# Designing a minibinder for a stress-response A/B barrel protein

The target is a bacterial stress-response A/B barrel domain-containing protein.

Target sequence: MQAEEKESAGKLRHVVIFKFKDSATPQDIKKVEEAFGELPKKISQIKEYEWGTNNSPEMFAKGFTHCFLVTFASEEDRAAYLPHPEHVKFVELLGPYLEEAFVIDYWAK

Starting binder sequence: GNSYASTLKKYAKKIKKYANDDDKKEYRKFRFEQFESAAELWEKGYKEGLSSKNKEAYEDFIEGYKYLKKAYDEANQ

Modelled complex:
């Protein structure tokens, strides 16, 4: 019996992974978590949103602790999101605490 | 809430104000390249007949982006 996979065609995934500076406090990081979570409420182009902290047992994390998955319906929606005023404001809030970001975008298969 | 144009014009003013601040040069380049990429991608989608719902937002963004690009180019002469 063959298992059926549900097609995710038309879902554009924007995966954003953060490594925070050693100087960032838990309170600083919580501000970033909460501010990112406000974006889906303010930016209509965001169709799906989830996030979590890295709990991988493998030794490949390289200090990255947070993963945010933002989903768009189209490349145009992503294009409107990136320069969106609320996203720009978020990136300005994030900047002082961020050591590195790793970003992967893909169409769900 | 700010518009795309007003947001990018504010950022353009920061670029001009801190043009000689070498400590912020790499971050400034990174941010500009994000906006440049957005402009290229949005222009492609817009020319390919994207919905009228986005037309006003796109034109607003392009207005602000022109100011931002001018400020960035001048700061990095």
């Amino acid at each position: 019996m063959q298992a059926e996979e549900k097609e995710s065609a038309g879902k554009l995934r924007h995966v954003v992974i953060f490594k925070f500076k050693d100087s960032a406090t838990p309170q600083d990081i919580k501000k970033v978590e909460e501010a990112f979570g406000e974006l889906p409420k303010k930016i209509s182009q965001i169709k799906e949103y989830e996030w979590g902290t890295n709990n991988s047992p493998e030794m490949f994390a390289k200090g990255f602790t947070h993963c945010f998955l933002v989903t768009f319906a189209s490349e145009e929606d992503r294009a409107a999101y990136l320069p969106h005023p609320e996203h720009v404001k978020f990136v300005e809030l994030l900047g002082p605490y961020l050591e590195e970001a790793f970003v992967i975008d893909y169409w769900a298969k | 809430g700010n518009s795309y144009a007003s947001t990018l014009k504010k950022y353009a003013k920061k670029i001009k104000k801190y043009a000689n601040d070498d400590d912020k040069k790499e971050y400034r380049k990174f941010r500009f390249e994000q906006f440049e990429s957005a402009a290229e991608l949005w222009e492609k989608g817009y020319k390919e007949g994207l919905s009228s719902k986005n037309k006003e937002a796109y034109e607003d963004f392009i207005e602000g982006y022109k100011y931002l690009k001018k400020a960035y180019d001048e700061a990095n002469q």

All structures and binding effects here are computed predictions, so experiments might show something different.

1. Is it true that replacing the binder's Arg31 with Leu would leave binding unaffected? No, predicted binding drops sharply. In the parent sequence, meaning the best design so far, Arg31 on helix 2 rests against the target's Val91. Leucine might seem a natural partner for valine, yet the variant has no reliable placement on the target. Arginine's reach or charge may matter more than this contact suggests, and the starting design remains the parent.

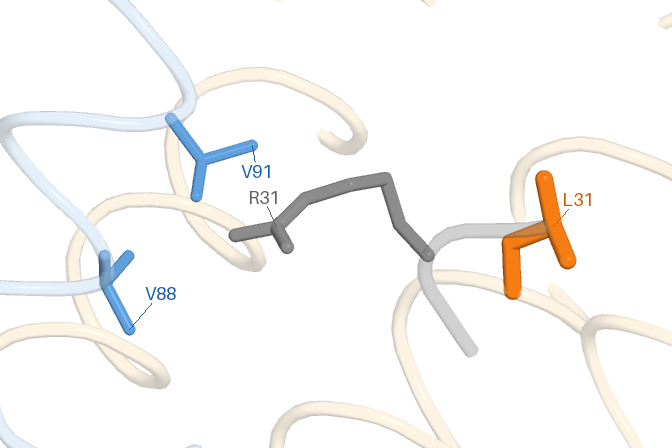
Arg31 to Leu, overlaid on the parent's pose near target Val88 and Val91, with the old side chain gray, the new one orange and target residues blue. Dashes in these pictures mark polar contacts in a single prediction; only those that persist from model to model count as bonds in the text.

2. How would you characterise the impact of Phe61 to Leu on the bound state? The modelled bound state is essentially unaltered. Either side chain on helix 3 meets the target's Pro83, so an aromatic ring seems unnecessary. Elsewhere, binder Tyr11 gains contact with target Val88 and a hydrogen bond to Glu92, and binder Trp42 bonds to the target's Ala79 backbone. Binder Thr7 and Arg31 let go of target Pro85 and Val91, respectively. The replacement is not kept.

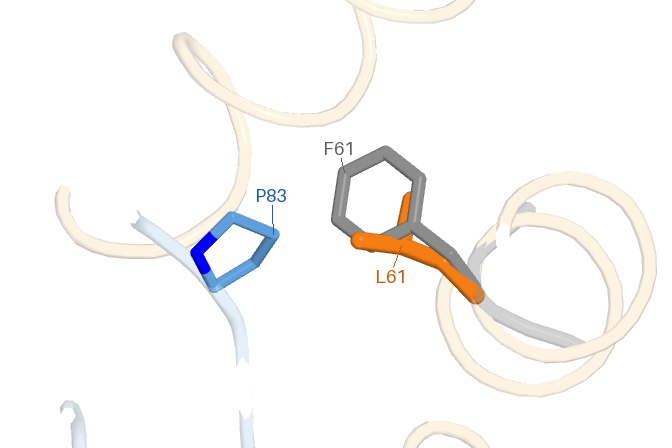
Phe61 to Leu beside the target's Pro83.

3. How would Asn2 to Glu with Arg28 to Tyr change the binder's engagement with the target? The pair greatly weakens predicted engagement, leaving the binder's position uncertain, and is dropped. In the parent, Asn2 in the opening loop grazes target Pro85, while Arg28 on helix 2 has no lasting target contact. These sparse contacts do not explain the loss or reveal which replacement causes it.

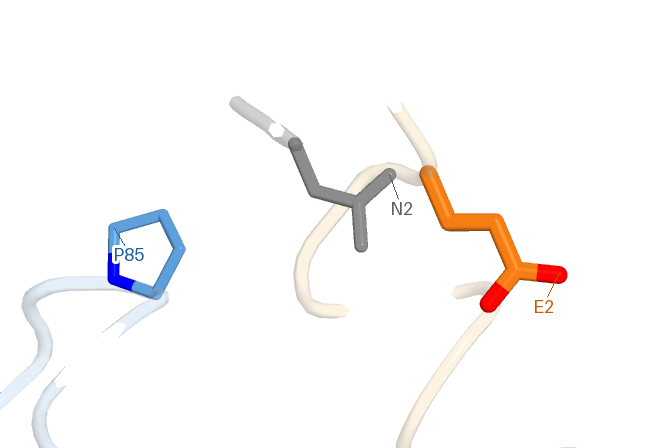
Asn2 to Glu near the target's Pro85.

4. What do Ser3 to Ala and Tyr27 to Arg do to the interaction? They are predicted to loosen it severely, and no convincing complex forms. The parent's Ser3, in the opening loop, only brushes target Pro85, as Tyr27 on helix 2 does target Val91. Trading an aromatic ring for a charge might disturb the binder's own packing, but the two effects cannot be separated. The parent sequence stays.

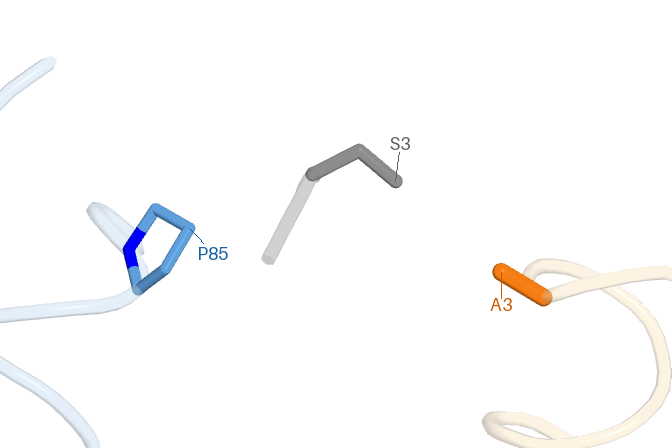
Ser3 to Ala, overlaid on the parent's pose near target Pro85.

5. What is the effect on binding of Thr7 to Val with Tyr11 to Phe? It is unfavourable: predicted binding suffers and the docking becomes uncertain. On the parent's helix 1, Thr7 lies against target Pro85 and Val88, and Tyr11 just reaches target Glu92. Both replacements roughly preserve shape while removing a hydroxyl, which suggests that at least one of these polar groups is useful. Neither is kept.

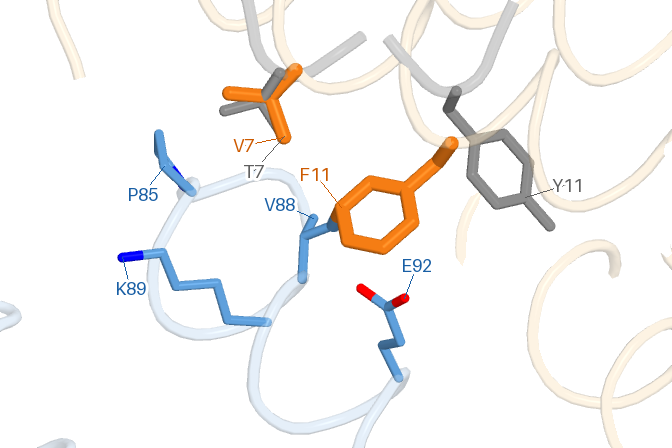
Thr7 to Val and Tyr11 to Phe with target Pro85, Val88, Lys89 and Glu92.

6. Is it true that Phe61 to Arg would leave binding unaffected? No, computed binding falls steeply, with no dependable bound arrangement. Phenylalanine and leucine both offer a nonpolar surface to the ring of target Pro83. Arginine probably brings a charge into a spot where shedding its surrounding water is costly. The binder retains Phe61.

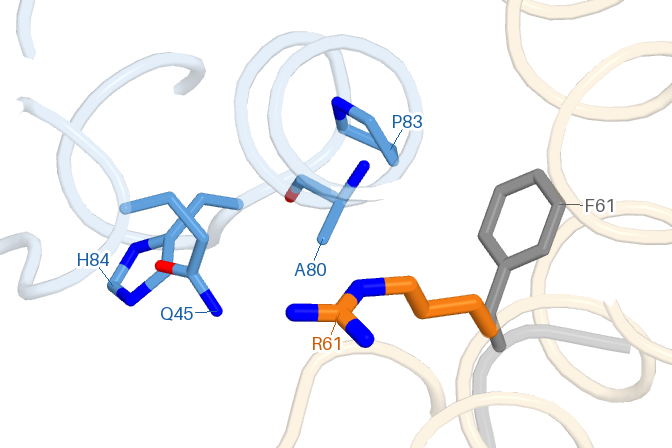
Phe61 to Arg, overlaid on the parent's pose among target Gln45, Ala80, Pro83 and His84.

7. How would you characterise the impact of Ala38 to Gly with Leu50 to Lys on the bound state? The modelled bound state is strongly destabilised and loses its defined geometry. The parent's Ala38 on helix 2 sits against target Pro83, and its loop residue Leu50 against target Glu76. Glycine removes a packing methyl group and tends to loosen helices. Lysine could in principle pair with the glutamate, but the combination shows no benefit and is discarded.

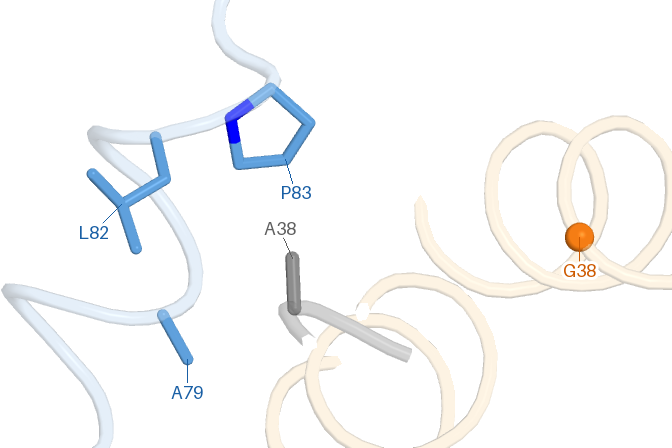
Ala38 to Gly, overlaid on the parent's pose near target Ala79, Leu82 and Pro83.

8. How would Tyr4 to Phe with Phe61 to Ile change engagement? Predicted engagement weakens, the binder has no clear placement, and the parent stays. Its Tyr4 on helix 1 hydrogen-bonds to the backbone of target Ala80 and lies across Pro83, His84 and Pro85. Phenylalanine cannot make that bond, while isoleucine, branched close to the backbone, may fit target Pro83 less well than leucine does. Either could account for the loss.

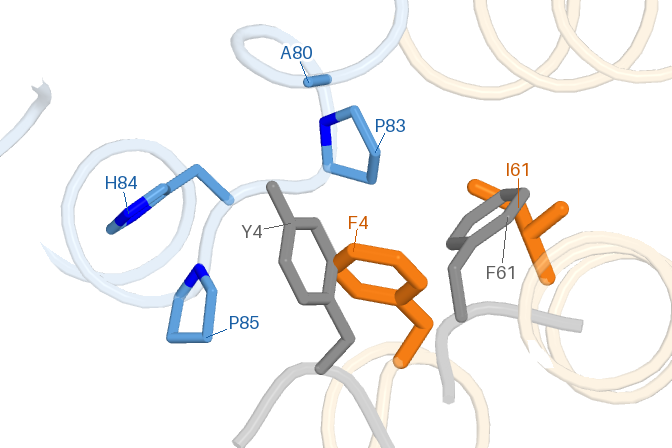
Tyr4 to Phe and Phe61 to Ile with target Ala80, Pro83, His84 and Pro85.

9. What does Arg31 to Glu do to the interaction? It greatly loosens the predicted interaction and is not adopted. The side chain beside target Val91 becomes shorter and negative, and no trustworthy complex emerges. Since both leucine and glutamate fare badly, the position seems to prefer arginine's length or positive charge.

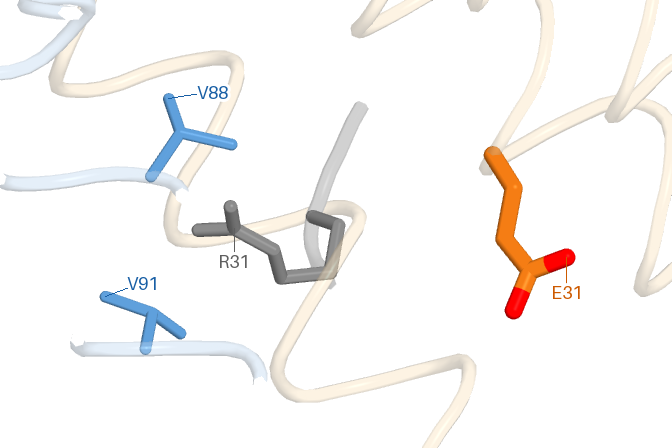
Arg31 to Glu, overlaid on the parent's pose near target Val88 and Val91.

10. What is the effect on binding of Leu41 to Phe with Leu50 to Lys? It is very unfavourable: predicted binding suffers badly, and the binder finds no settled position. The parent's Leu41 on helix 2 skims target Ala79, while its Leu50 leans on target Glu76. Lys50 has now appeared in two poor variants, which casts suspicion on it without isolating it. The parent sequence is unchanged.

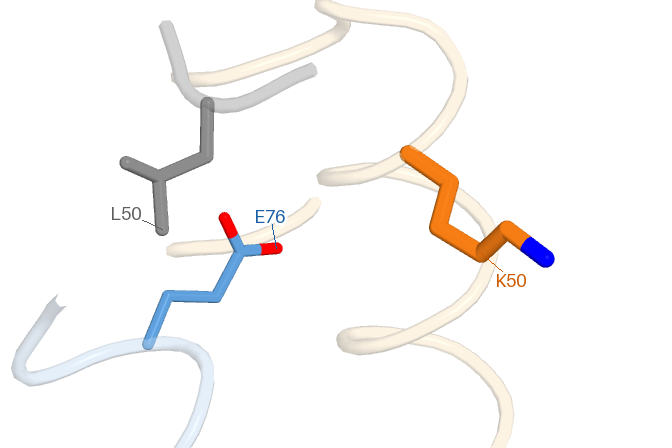
Leu50 to Lys, overlaid on the parent's pose beside target Glu76.

11. Is it true that Ala38 to Asp with Glu48 to Lys would leave binding unaffected? No, predicted binding rises, and this variant becomes the parent sequence. Asp38 keeps alanine's contact with target Pro83, while position 48, also on helix 2, has no stable target contact before or after. Binder Tyr11 now meets target Val88 and hydrogen-bonds to Glu92, and binder Leu41 settles against target Ala79. Binder Thr7 and Arg31 lose their packing against target Pro85 and Val91. The binder may sit slightly differently, although similar shifts bring no gain in trial 2, so the contacts are an incomplete explanation.

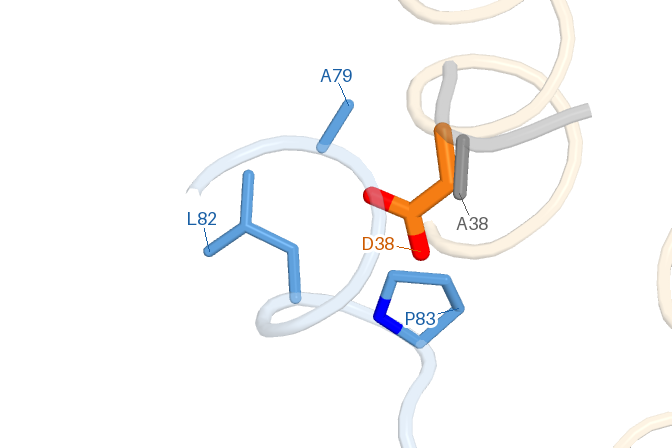
Ala38 to Asp with target Ala79, Leu82 and Pro83.

12. How would you characterise the impact of Arg31 to Val with Lys53 to Ile on the bound state? The computed bound state is heavily destabilised and poorly defined. In the new parent, Arg31 only brushes target Val88, Val91 and Glu92, while Lys53 on helix 3 hydrogen-bonds to target Ser44. Isoleucine's side chain cannot supply that bond, and earlier trials suggest that losing Arg31 is costly by itself. Both replacements are dropped.

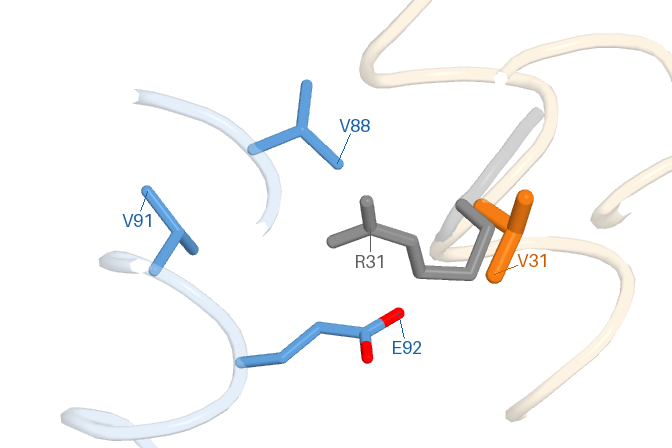
Arg31 to Val, overlaid on the parent's pose near target Val88, Val91 and Glu92.

13. How would Tyr4 to Ala with Leu41 to Ile change engagement? Expected engagement is far weaker, with no credible docking. Alanine removes both the hydroxyl that bonds to target Ala80 and the ring that covers Ala80, Pro83, His84 and Pro85. That is a plausible cause, though isoleucine may also upset the fit of binder position 41 against target Ala79. The parent stays.

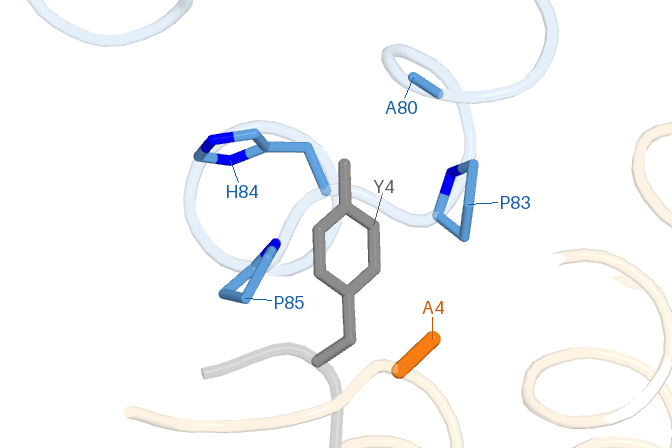
Tyr4 to Ala with target Ala80, Pro83, His84 and Pro85.

14. What does Leu41 to Phe alone do to the interaction? Nothing notable; the predicted interaction holds, and the parent keeps leucine. Phenylalanine gives up the contact with target Ala79. Binder Tyr11 also loses its hold on target Val88 and Glu92, and binder Asn54 its hydrogen bond to target Gln45, so visible contacts can go at little cost. This tolerance points further toward Lys50 as the problem in trial 10, although the parent differs.

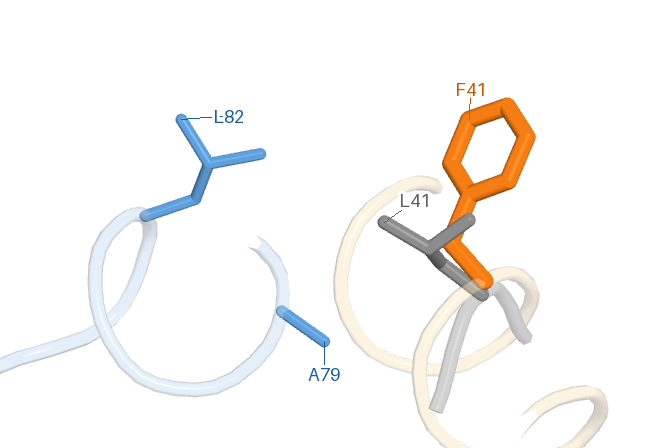
Leu41 to Phe near target Ala79 and Leu82.

15. What is the effect of Asn2 to Val on binding? It is neutral: predicted binding is about the same. Nonpolar valine nestles against target Pro85, which asparagine only grazes, but binder Leu41 loses contact with target Ala79. The two changes may offset each other, and valine is not carried forward.

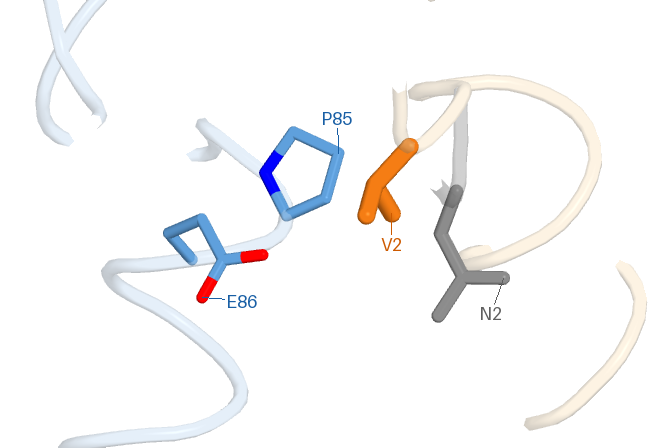
Asn2 to Val near target Pro85 and Glu86.

16. Is it true that Arg28 to Tyr alone would leave binding unaffected? No, predicted binding rises greatly, and Tyr28 joins the parent sequence. The contacts do not explain this: neither side chain steadily touches the target, and the backbone of binder Ser51 even loses a hydrogen bond to target Glu76. Tyrosine might help organise the binder's own helices. If so, Glu2 or the different parent masks that benefit in trial 3.

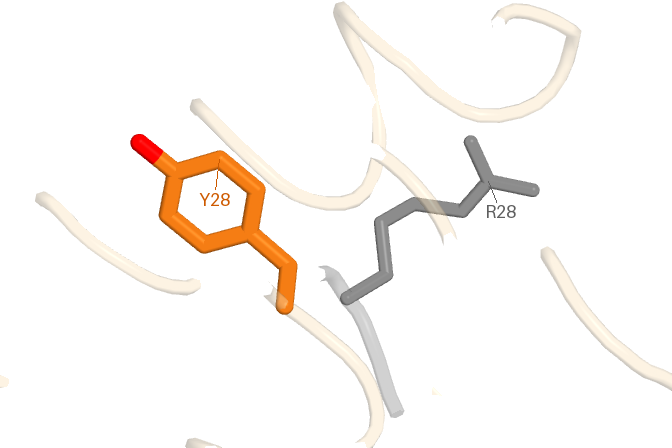
Arg28 to Tyr, with no target residue close enough to be drawn.

17. How would you characterise the impact of Phe35 to Lys with Leu50 to Gly on the bound state? The modelled bound state is strongly destabilised. Phe35 on helix 2 spans target Pro83 and Val88, whereas lysine merely skims Val88. Binder position 50 touches target Glu76 only lightly with either residue. Lost nonpolar packing is the likelier cause, though glycine could also slacken the loop. Neither replacement is kept.

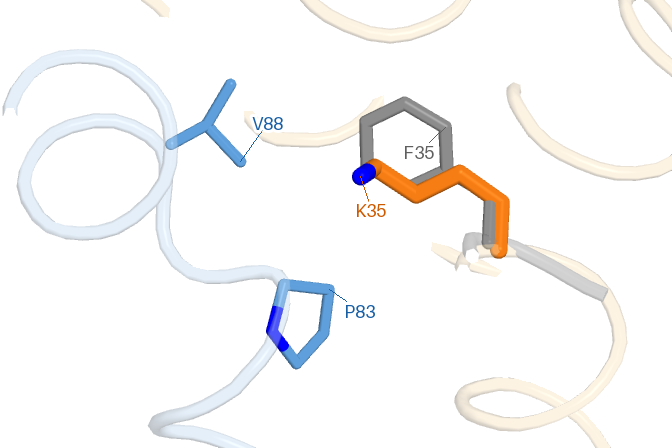
Phe35 to Lys with target Pro83 and Val88.

18. How would Asp38 to Ala with Trp42 to Phe change engagement? Predicted engagement weakens sharply, leaving the binder's placement unresolved. On the parent's helix 2, Asp38 presses against target Leu82 and Pro83, and Trp42 covers target Ala79, Ala80 and Pro83. Shrinking both side chains may leave this patch underfilled, and it also removes a charge. The parent sequence stays.

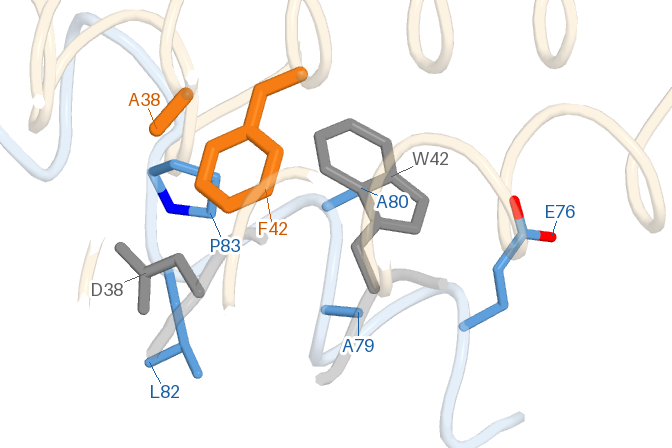
Asp38 to Ala and Trp42 to Phe, overlaid on the parent's pose near target Glu76, Ala79, Ala80, Leu82 and Pro83.

19. What do Trp42 to Phe and Ser52 to Lys do to the interaction? They tighten the predicted interaction, and both are kept. Phe42 covers the same target residues as tryptophan, Ala79, Ala80 and Pro83, while position 52 on helix 3 makes no persistent target contact in either form. Binder Lys48 gains a salt bridge to target Glu76 and binder Lys53 regains its hydrogen bond to target Ser44, although binder Leu41 leaves target Ala79. Neither replacement can be credited alone, but the smaller ring appears sufficient, which suggests that losing Asp38 contributes to the drop in trial 18.

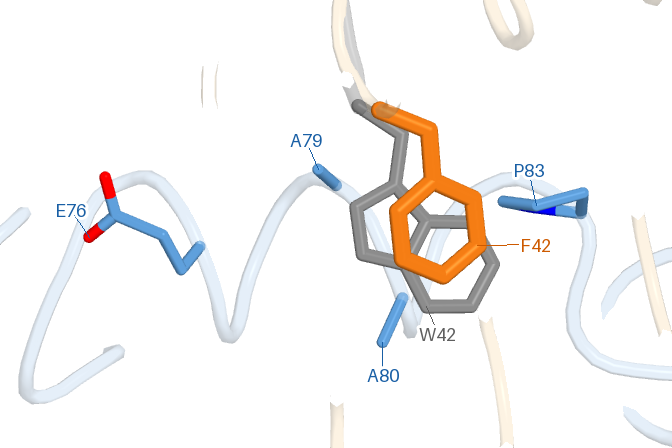
Trp42 to Phe with target Glu76, Ala79, Ala80 and Pro83.

The best design overall comes from trial 19 and carries Arg28 to Tyr, Ala38 to Asp, Trp42 to Phe, Glu48 to Lys and Ser52 to Lys. It is predicted to bind far better than the start, with a confidently modelled interface.

Final binder sequence: GNSYASTLKKYAKKIKKYANDDDKKEYYKFRFEQFESDAELFEKGYKKGLSKKNKEAYEDFIEGYKYLKKAYDEANQ

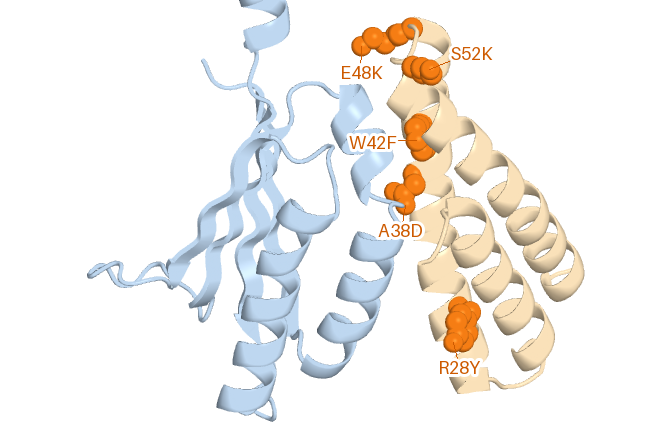
The final complex, with the target pale blue, the binder pale orange and side chains that differ from the start as orange spheres.

The predictions favour a binder that surrounds the target's Pro83 and its neighbours with nonpolar surface. On the binder, that means tyrosine at 4, whose hydroxyl also reaches the target backbone, phenylalanine at 35, an aromatic ring at 42, and phenylalanine or leucine at 61. Aspartate at 38 fits alongside them despite its charge.

Around this centre, the favoured design uses polar side chains. Binder Thr7 and Tyr11 meet target Val88, binder Lys10 and Tyr11 pair with target Glu92, and binder Lys48 pairs with target Glu76. Binder Lys53 hydrogen-bonds to target Ser44, and binder Asn54 to target Gln45 and Asp77. The predictions also favour the binder's Tyr28 and Arg31, although neither has a firm target contact in the final model.

They argue against arginine at binder position 61 and leucine or glutamate at 31. Less certainly, because the evidence comes from paired replacements, they discourage putting lysine at 35, shrinking Asp38, replacing Leu50 with lysine or glycine, and stripping the hydroxyls from positions 4, 7 and 11.